Student: The target is a DUF4325 domain-containing protein from Coriobacteriia, possibly just one domain of it. Its sequence is: MIVKMNGFGHSLVSRAAGRVAYNRIVSLPTWGTEKTVFDFSGVGSITNSFADEVFGRMAFEMGMEAMRKKTSFKGINPFMARIVRTTIDARADQSEFLKTTV

The starting binder is an 89-residue minibinder: MSKHTRRIKTGIARGLIKFALDFLPKVKKLVRTPADMAVLESKEILFNAIKELVDKGEGDLDDLINDLKIGIPLAKELEAYLKAKNAAQ

Predicted starting complex, target first:
Amino acid sequence: MIVKMNGFGHSLVSRAAGRVAYNRIVSLPTWGTEKTVFDFSGVGSITNSFADEVFGRMAFEMGMEAMRKKTSFKGINPFMARIVRTTIDARADQSEFLKTTV
Amino acid sequence: MSKHTRRIKTGIARGLIKFALDFLPKVKKLVRTPADMAVLESKEILFNAIKELVDKGEGDLDDLINDLKIGIPLAKELEAYLKAKNAAQ
């Protein structure tokens, strides 16, 4: 399944817009049953807040192993990719910490 | 959020936005390739998008300030990268 991120705008800004994008993506019929490719062609910018609410949240909810197996990215420049990876890594670490702290 | 706290945070956001938008023309002078220009332009788009939200009183100010605090070091990294790249040519 290919999700065209420019469908949410040229500038992917704010947590509120990220919340809408996340809810739309996870509501797709094939979400969780197919590998999802996030296509950033036509996207000019992304903020940490948007990336965290979409991709960070995905990583927290499914865990890093599932995130790596079930998602991939294309058409993303190195600076946007760093923002996205940072949110994924931070949220996956947070999820693992909560699971292992007793 | 109190009116006082909102005023302070708006001031912080506007100060960071001013710094970012005054900084990018300096970085732009270092750009020599279309690929690097596209990266610089993505920074301009990001800071201008955040500015629009702050000016309209939209979005969460804590999120916008955090986005600026992340974006500004990345613009400084881009400057350092371009300087090193230009020196190696």
């Amino acid at each position: 399944m290919i999700v065209k991120m420019n469908g949410f705008g040229h500038s992917l800004v704010s947590r509120a817009a990220g919340r809408v994008a996340y809810n739309r993506i996870v509501s797709l019929p094939t979400w969780g049953t197919e590998k999802t490719v996030f296509d950033f062609s036509g996207v000019g910018s992304i903020t940490n807040s948007f990336a965290d609410e979409v991709f960070g949240r995905m990583a927290f909810e499914m865990g890093m192993e599932a995130m790596r197996k079930k998602t991939s990215f294309k058409g993303i420049n190195p600076f946007m990719a760093r923002i996205v990876r940072t949110t994924i890594d931070a949220r996956a670490d947070q999820s693992e910490f909560l699971k292992t702290t007793v | 959020m109190s009116k006082h706290t909102r005023r302070i945070k708006t001031g912080i956001a506007r100060g960071l936005i001013k710094f970012a938008l005054d900084f990018l023309p300096k970085v732009k002078k270092l750009v020599r390739t279309p690929a690097d220009m596209a990266v610089l332009e993505s920074k301009e788009i990001l800071f201008n998008a955040i500015k629009e939200l702050v000016d309209k009183g939209e979005g969460d100010l804590d999120d916008l300030i955090n986005d600026l605090k992340i974006g500004i070091p990345l613009a400084k990294e881009l400057e350092a990268y371009l300087k090193a790249k230009n020196a190696a040519q």

Where on the target does it sit?

Tutor: The site includes the target's loop residues His10, Val13, Gly44 to Thr47 and Asn77, and its helical residues Arg15, Asn48, Ser49, Pro78, Phe79, Arg82 and Ile83. The binder meets it with its second and third helices. All structures and outcomes here are computed predictions, not assay measurements.

Student: I'll call the best design so far the parent. Does replacing the binder's alanine 20 with glycine give better affinity than the start has?

Tutor: Yes, better predicted affinity, so Gly20 is carried forward. Neither residue makes steady target contact from this spot in the first helix. Elsewhere, binder Val39 gains contact with target Pro78, and binder Ser42 with target Ser45 and Phe79, while binder Leu74 leaves target Ile83. The benefit is presumably indirect, perhaps a shift in how the helices settle.

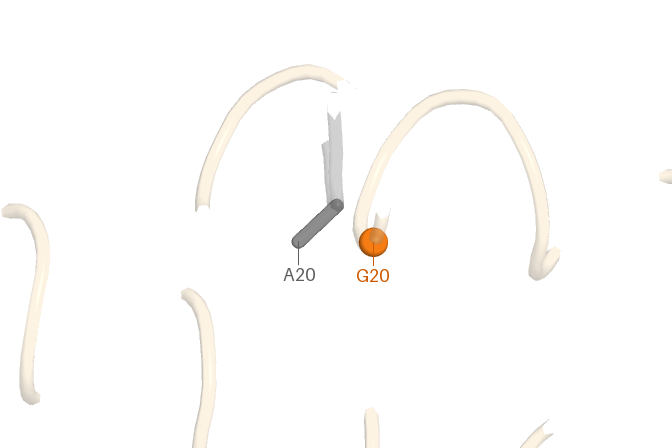
Alanine 20 to glycine, with the old residue gray and the new orange; target residues, blue in close-ups, are too distant to appear. The close-ups each come from a single predicted structure, whose polar contacts are dashed; a bond that most other predictions lack is treated as absent in the text.

Student: Is the isoleucine 45 to threonine design a stronger binder?

Tutor: No, it's predicted to be weaker. Both residues lie against target Gly44 and Ser45 from the second helix, so the contacts alone don't explain it. Smaller, more polar threonine may cover that loop less well.

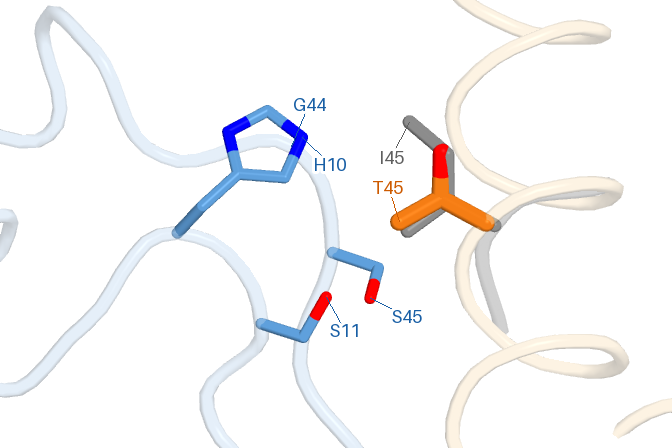
Isoleucine 45 to threonine, with target His10, Ser11, Gly44 and Ser45.

Student: Can you tell me whether lysine 43 to aspartate with aspartate 67 to histidine damages the interface?

Tutor: Yes, predicted binding suffers greatly, and no reliable bound arrangement emerges. In the parent, binder Lys43 rests on target Phe79. Binder Asp67, in the third helix, hydrogen-bonds to the backbone of target Asn48 and Ser49 and to the Ser49 side chain. Either replacement could be responsible.

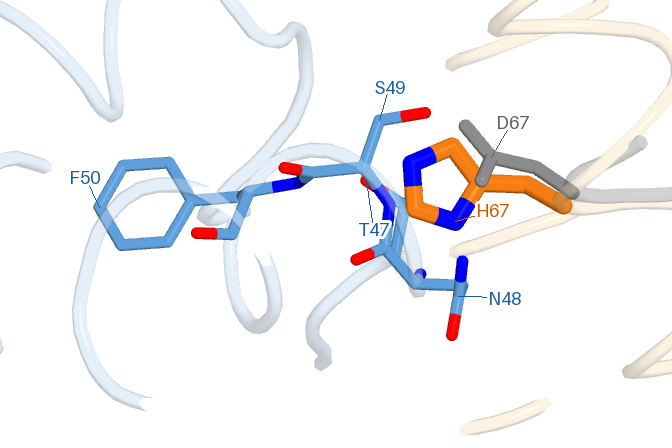
Aspartate 67 to histidine, laid onto the parent's pose, with target Thr47, Asn48, Ser49 and Phe50.

Student: Does asparagine 66 to glutamine bring about stronger binding than the parent's?

Tutor: No, modelled binding about matches the parent's, so Asn66 stays. Both amides only graze target Asn48 from the third helix, and the extra length seems to add nothing.

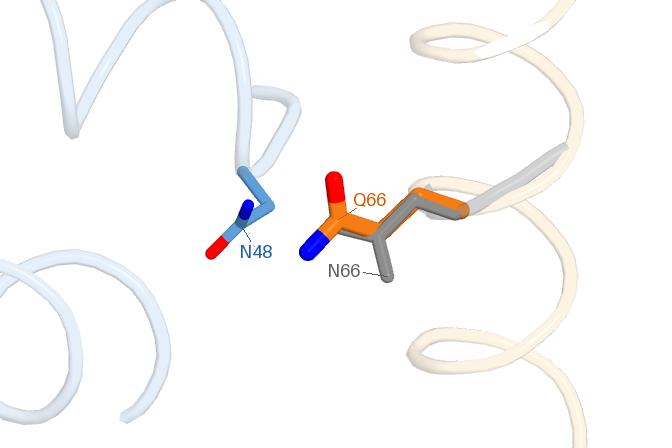
Asparagine 66 to glutamine, with target Asn48.

Student: Is serine 42 to lysine expected to enhance or reduce affinity?

Tutor: It is expected to reduce it sharply. Binder Ser42, in the second helix, hydrogen-bonds with target Gly44, Ser45 and Asn77 and touches Phe79. With lysine, the binder has no dependable placement. A long, positive side chain probably suits this polar niche poorly.

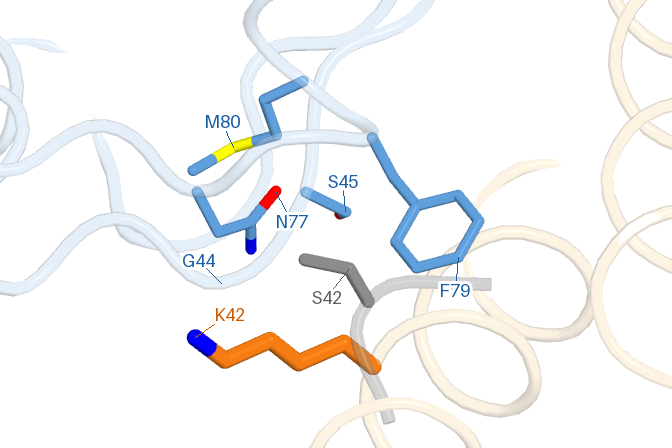
Serine 42 to lysine, with target Gly44, Ser45, Asn77 and Phe79.

Student: Does serine 42 to glutamine with glutamate 77 to tryptophan give better affinity?

Tutor: No, far poorer predicted affinity. Of serine's contacts, binder Gln42 keeps only the hydrogen bond to target Asn77. In the third helix, binder Glu77 forms a salt bridge with target Arg82, which uncharged tryptophan hardly reaches. Both losses may matter.

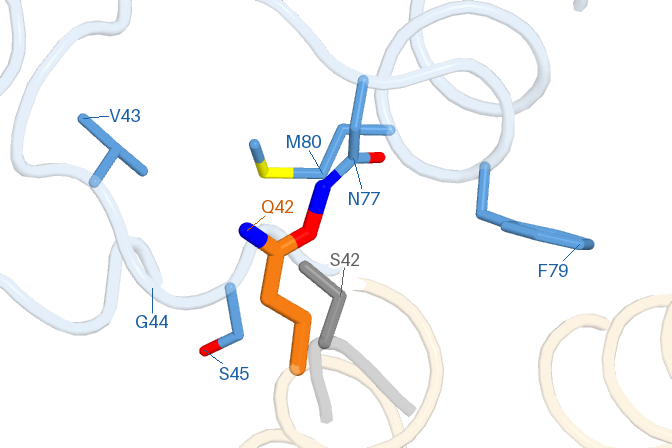
Serine 42 to glutamine, with target Gly44, Ser45, Asn77 and Phe79.

Student: Is the design with lysine 43 to arginine and asparagine 66 to histidine a stronger binder?

Tutor: No, it's computed to be weaker. Binder Arg43 still leans on target Phe79, and binder His66 still only brushes target Asn48. Binder Val39 loses target Pro78, but the contacts don't show which replacement is responsible.

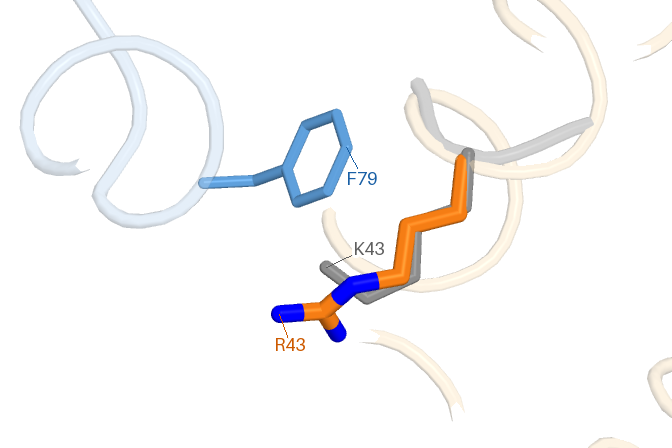
Lysine 43 to arginine, with target Phe79.

Student: Does isoleucine 45 to valine damage the interface?

Tutor: Yes, binding is predicted to suffer. Valine touches target His10 and Ser45 instead of Gly44 and Ser45. Binder Ser42 loses its backbone hydrogen bond to target Ser45, and binder Val39 leaves target Pro78. Since nonpolar valine falls short as threonine does, isoleucine's size probably matters.

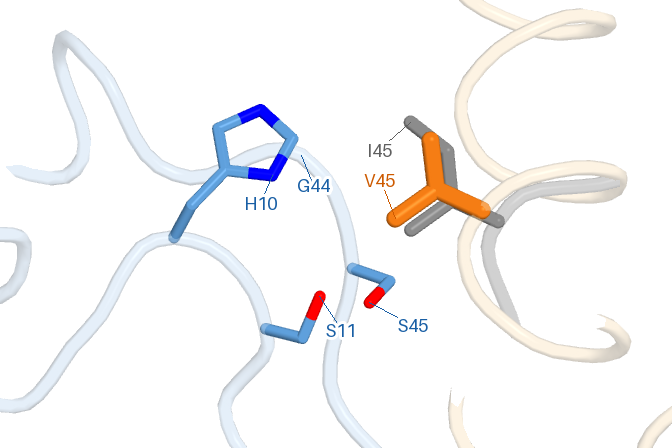
Isoleucine 45 to valine, with target His10, Ser11, Gly44 and Ser45.

Student: Does aspartate 67 to methionine bring about stronger binding?

Tutor: No, modelled binding weakens drastically, with no trustworthy complex. Aspartate's carboxylate suits the backbone of target Asn48 and Ser49, where a helix begins and amide groups typically need partners. Methionine is a poor hydrogen-bond acceptor, so it probably removes an anchor.

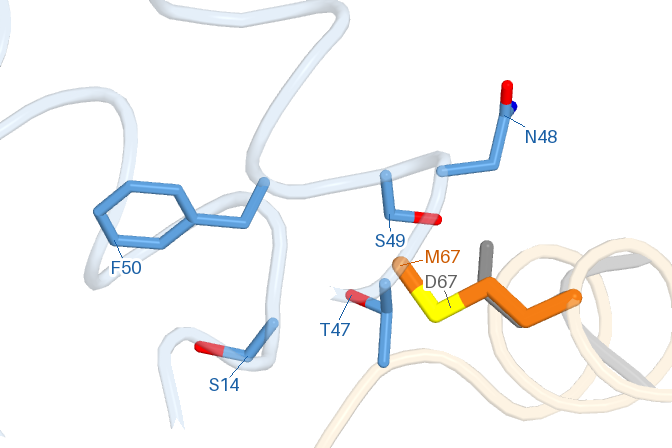
Aspartate 67 to methionine, laid onto the parent's pose, with target Thr47, Asn48 and Ser49.

Student: Is lysine 43 to tryptophan expected to enhance or reduce affinity?

Tutor: It is expected to enhance it, and Trp43 joins the parent. This second-helix position still meets target Phe79, and binder Leu74 regains target Ile83. A broad ring plausibly covers phenylalanine better than a thin, charged chain does.

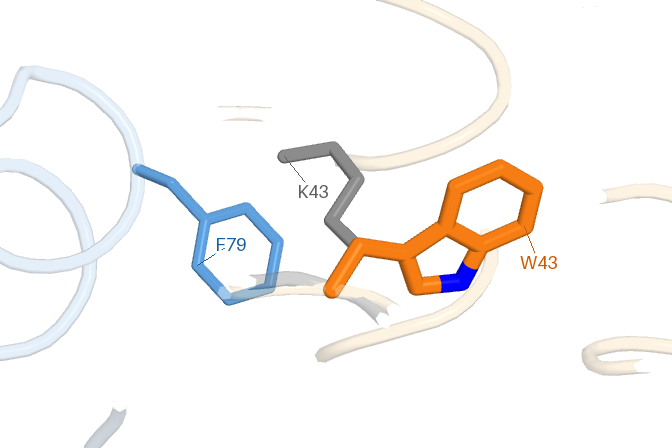
Lysine 43 to tryptophan, with target Phe79.

Student: Does isoleucine 45 to histidine with alanine 49 to leucine give better affinity than this parent has?

Tutor: No, much poorer computed affinity. Binder His45 hydrogen-bonds to target Ser11 but gives up Gly44, and binder Leu49 presses on target Val13, which alanine only skims. Meanwhile, binder Val39 loses target Asn77, binder Ile50 loses target Thr47, and binder Ser42 loses its backbone bond to target Ser45. The added bulk may unseat the second helix.

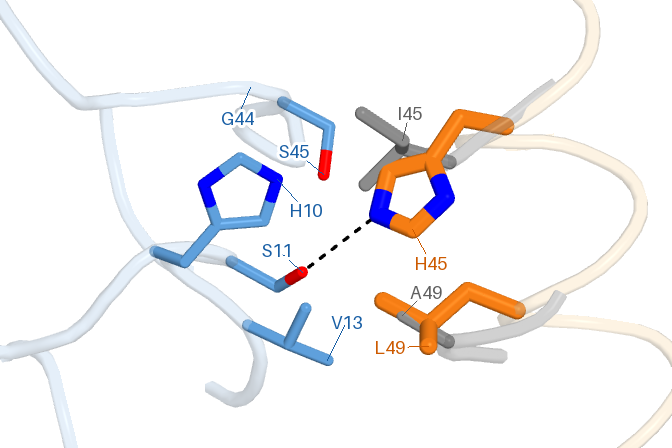
Isoleucine 45 to histidine and alanine 49 to leucine, with target Ser11, Val13, Gly44 and Ser45.

Student: Is the lysine 3 to proline design a stronger binder?

Tutor: No, it's predicted to bind about as well, and Lys3 stays. Neither residue has lasting target contact, and proline is often tolerated near the start of a helix.

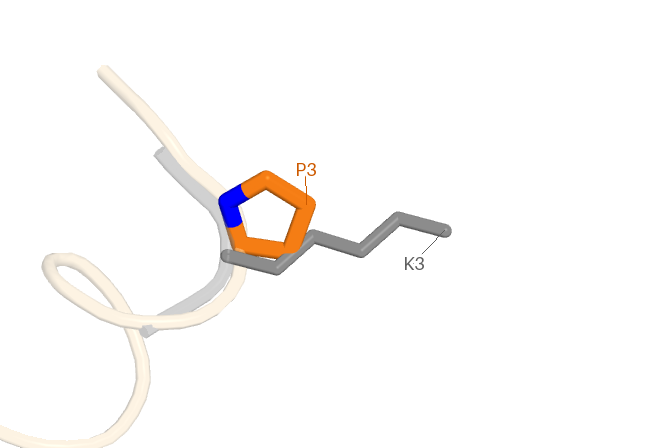
Lysine 3 to proline, with no target residue near enough to draw.

Student: Can you tell me whether serine 42 to glutamate damages the interface?

Tutor: No, it is predicted to benefit binding, so Glu42 is carried forward. It trades serine's contacts for a hydrogen bond to target His10 and packing against His10 and Gly44. Binder Leu46 gains target Ser45 and binder Asp67 bonds to target Thr47, though binder Val39 and Ile45 lose some contact. Given lysine's result, length seems acceptable when the tip finds a suitable partner.

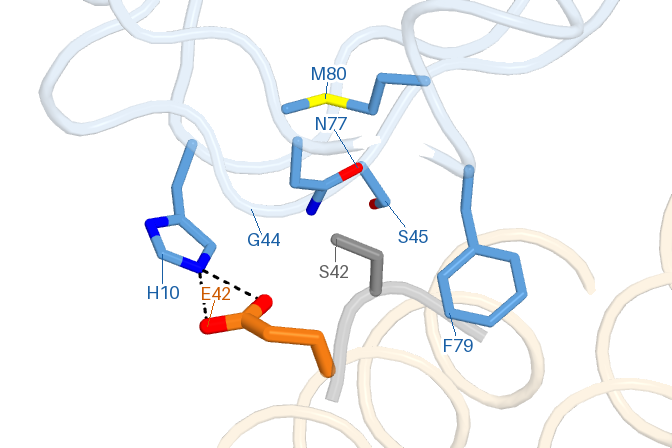
Serine 42 to glutamate, with target His10, Gly44, Ser45 and Asn77.

Student: Does leucine 74 to methionine with leucine 78 to phenylalanine bring about stronger binding?

Tutor: Yes, stronger modelled binding results, and both enter the parent. Binder Met74 keeps target Arg82 and Ile83 and adds Phe79. Binder Phe78 also reaches that ring, whereas leucine there has no steady contact. The third helix probably covers this hydrophobic patch better, though neither replacement can take sole credit.

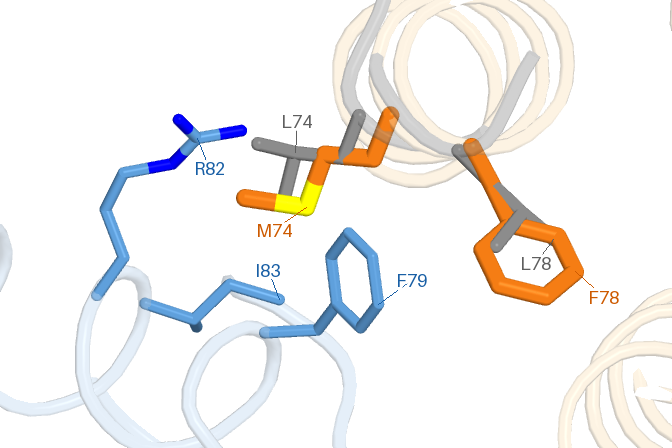
Leucine 74 to methionine and leucine 78 to phenylalanine, with target Phe79, Arg82 and Ile83.

Student: Are alanine 38 to glutamate, glutamate 42 to serine and tryptophan 43 to methionine together expected to enhance or reduce affinity?

Tutor: They are expected to enhance it, making this the parent. Binder Glu38 reaches target Asn77, which alanine does not. Binder Ser42 gives up target His10 but restores the bonds to Gly44, Ser45 and Asn77, while binder Ile45 picks up target His10 and Gly44. Binder Met43 keeps a nonpolar surface on target Phe79. Binder Phe78 loses that ring, and binder Asp67 loses its bond to target Asn48. The gain belongs to the combination, so it doesn't show that serine beats glutamate.

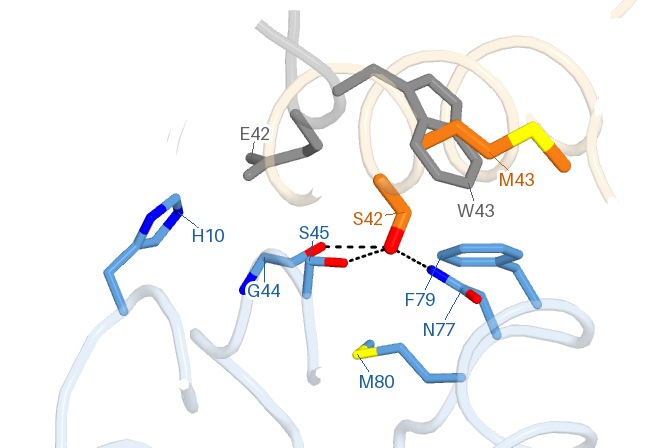
Glutamate 42 to serine and tryptophan 43 to methionine, with target His10, Gly44, Ser45, Asn77 and Phe79.

Student: Does leucine 46 to alanine give better affinity?

Tutor: No, about equal predicted affinity, so Leu46 stays. Alanine keeps target Phe79 but loses Thr47. One turn along the second helix, binder Ala49 gains target Val13, which may compensate.

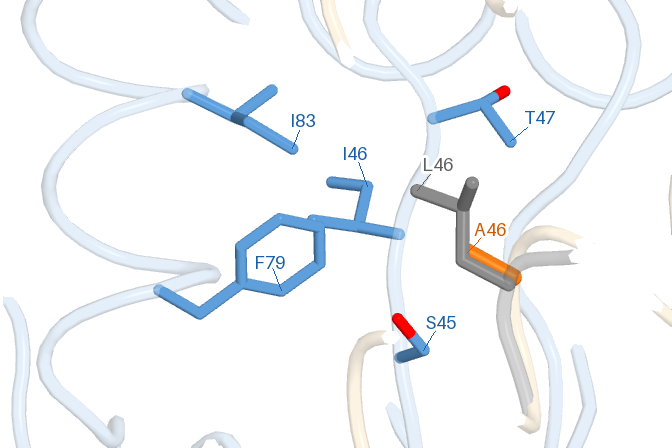
Leucine 46 to alanine, with target Ser45, Thr47 and Phe79.

Student: Is the aspartate 67 to asparagine design a stronger binder?

Tutor: No, it's predicted to be far weaker. Asparagine keeps the hydrogen bonds to target Ser49, but both it and binder Asp63 lose their packing there, and binder Ser42 loses its bond to target Asn77. With the shape so similar, the negative charge is probably what matters.

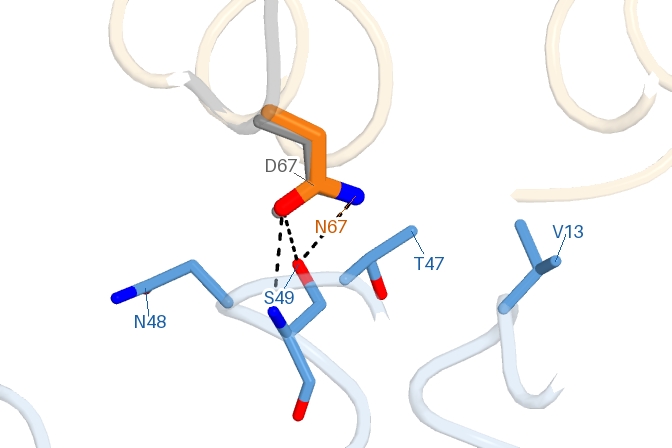
Aspartate 67 to asparagine, with target Val13, Thr47, Asn48 and Ser49.

Student: Do alanine 49 to leucine, aspartate 63 to phenylalanine and aspartate 67 to proline together damage the interface?

Tutor: Yes, predicted binding suffers severely, and the binder sits differently. Binder Asp63's salt bridge to target Arg15 disappears, as do both aspartates' bonds to target Ser49. Instead, binder Leu49 meets target Thr86, binder Pro67 meets target Pro78 and Arg82, and binder Phe63 grazes that arginine. Losing the acids may release the third helix, and proline may also distort it.

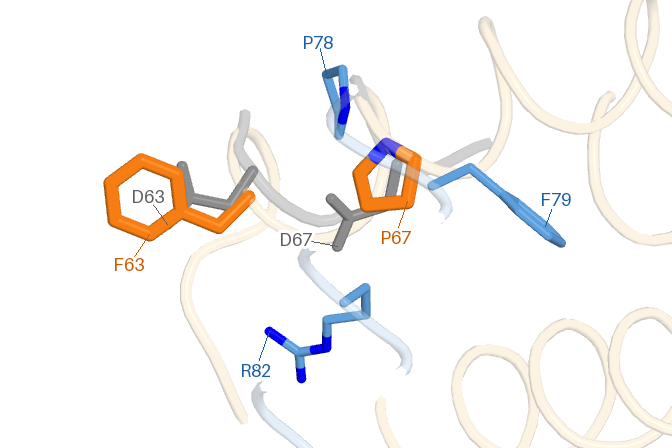
Aspartate 67 to proline and aspartate 63 to phenylalanine, with the parent laid onto the new pose beside target Pro78, Phe79 and Arg82.

Student: Which design ranks best overall?

Tutor: The one carrying Gly20, Glu38, Met43, Met74 and Phe78. It has a confidently modelled interface and is predicted to bind far better than the start. Its sequence is: MSKHTRRIKTGIARGLIKFGLDFLPKVKKLVRTPADMEVLESMEILFNAIKELVDKGEGDLDDLINDLKIGIPMAKEFEAYLKAKNAAQ

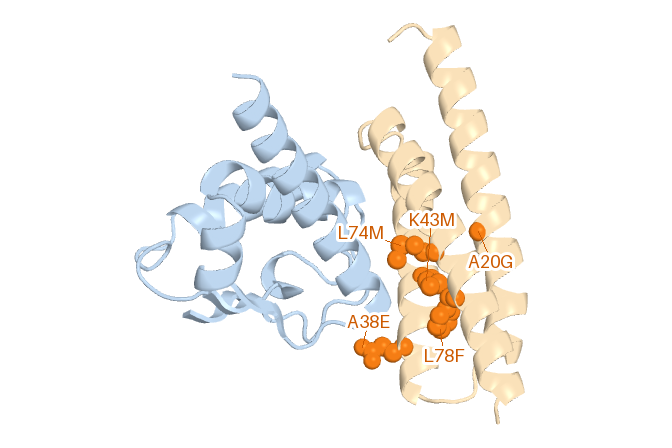
The final complex, with the target pale blue, the binder pale orange and side chains that differ from the start as orange spheres.

Student: So what does this target want from a binder?

Tutor: The predictions most clearly favor binder Asp67 against target Thr47 and Ser49. The best design also keeps salt bridges from binder Asp63 and Glu77 to target Arg15 and Arg82, though neither is varied alone. Around target Phe79, they favor sizeable hydrophobic side chains at binder positions 43 and 74, perhaps helped by 78. Along the target's loops, they favor binder Ile45, with serine or glutamate at 42 to supply hydrogen bonds. Away from the interface, they prefer binder Gly20 to alanine.

They disfavor removing the binder's charge at 67, even with asparagine, putting lysine at 42, shrinking 45, or combining histidine at 45 with leucine at 49.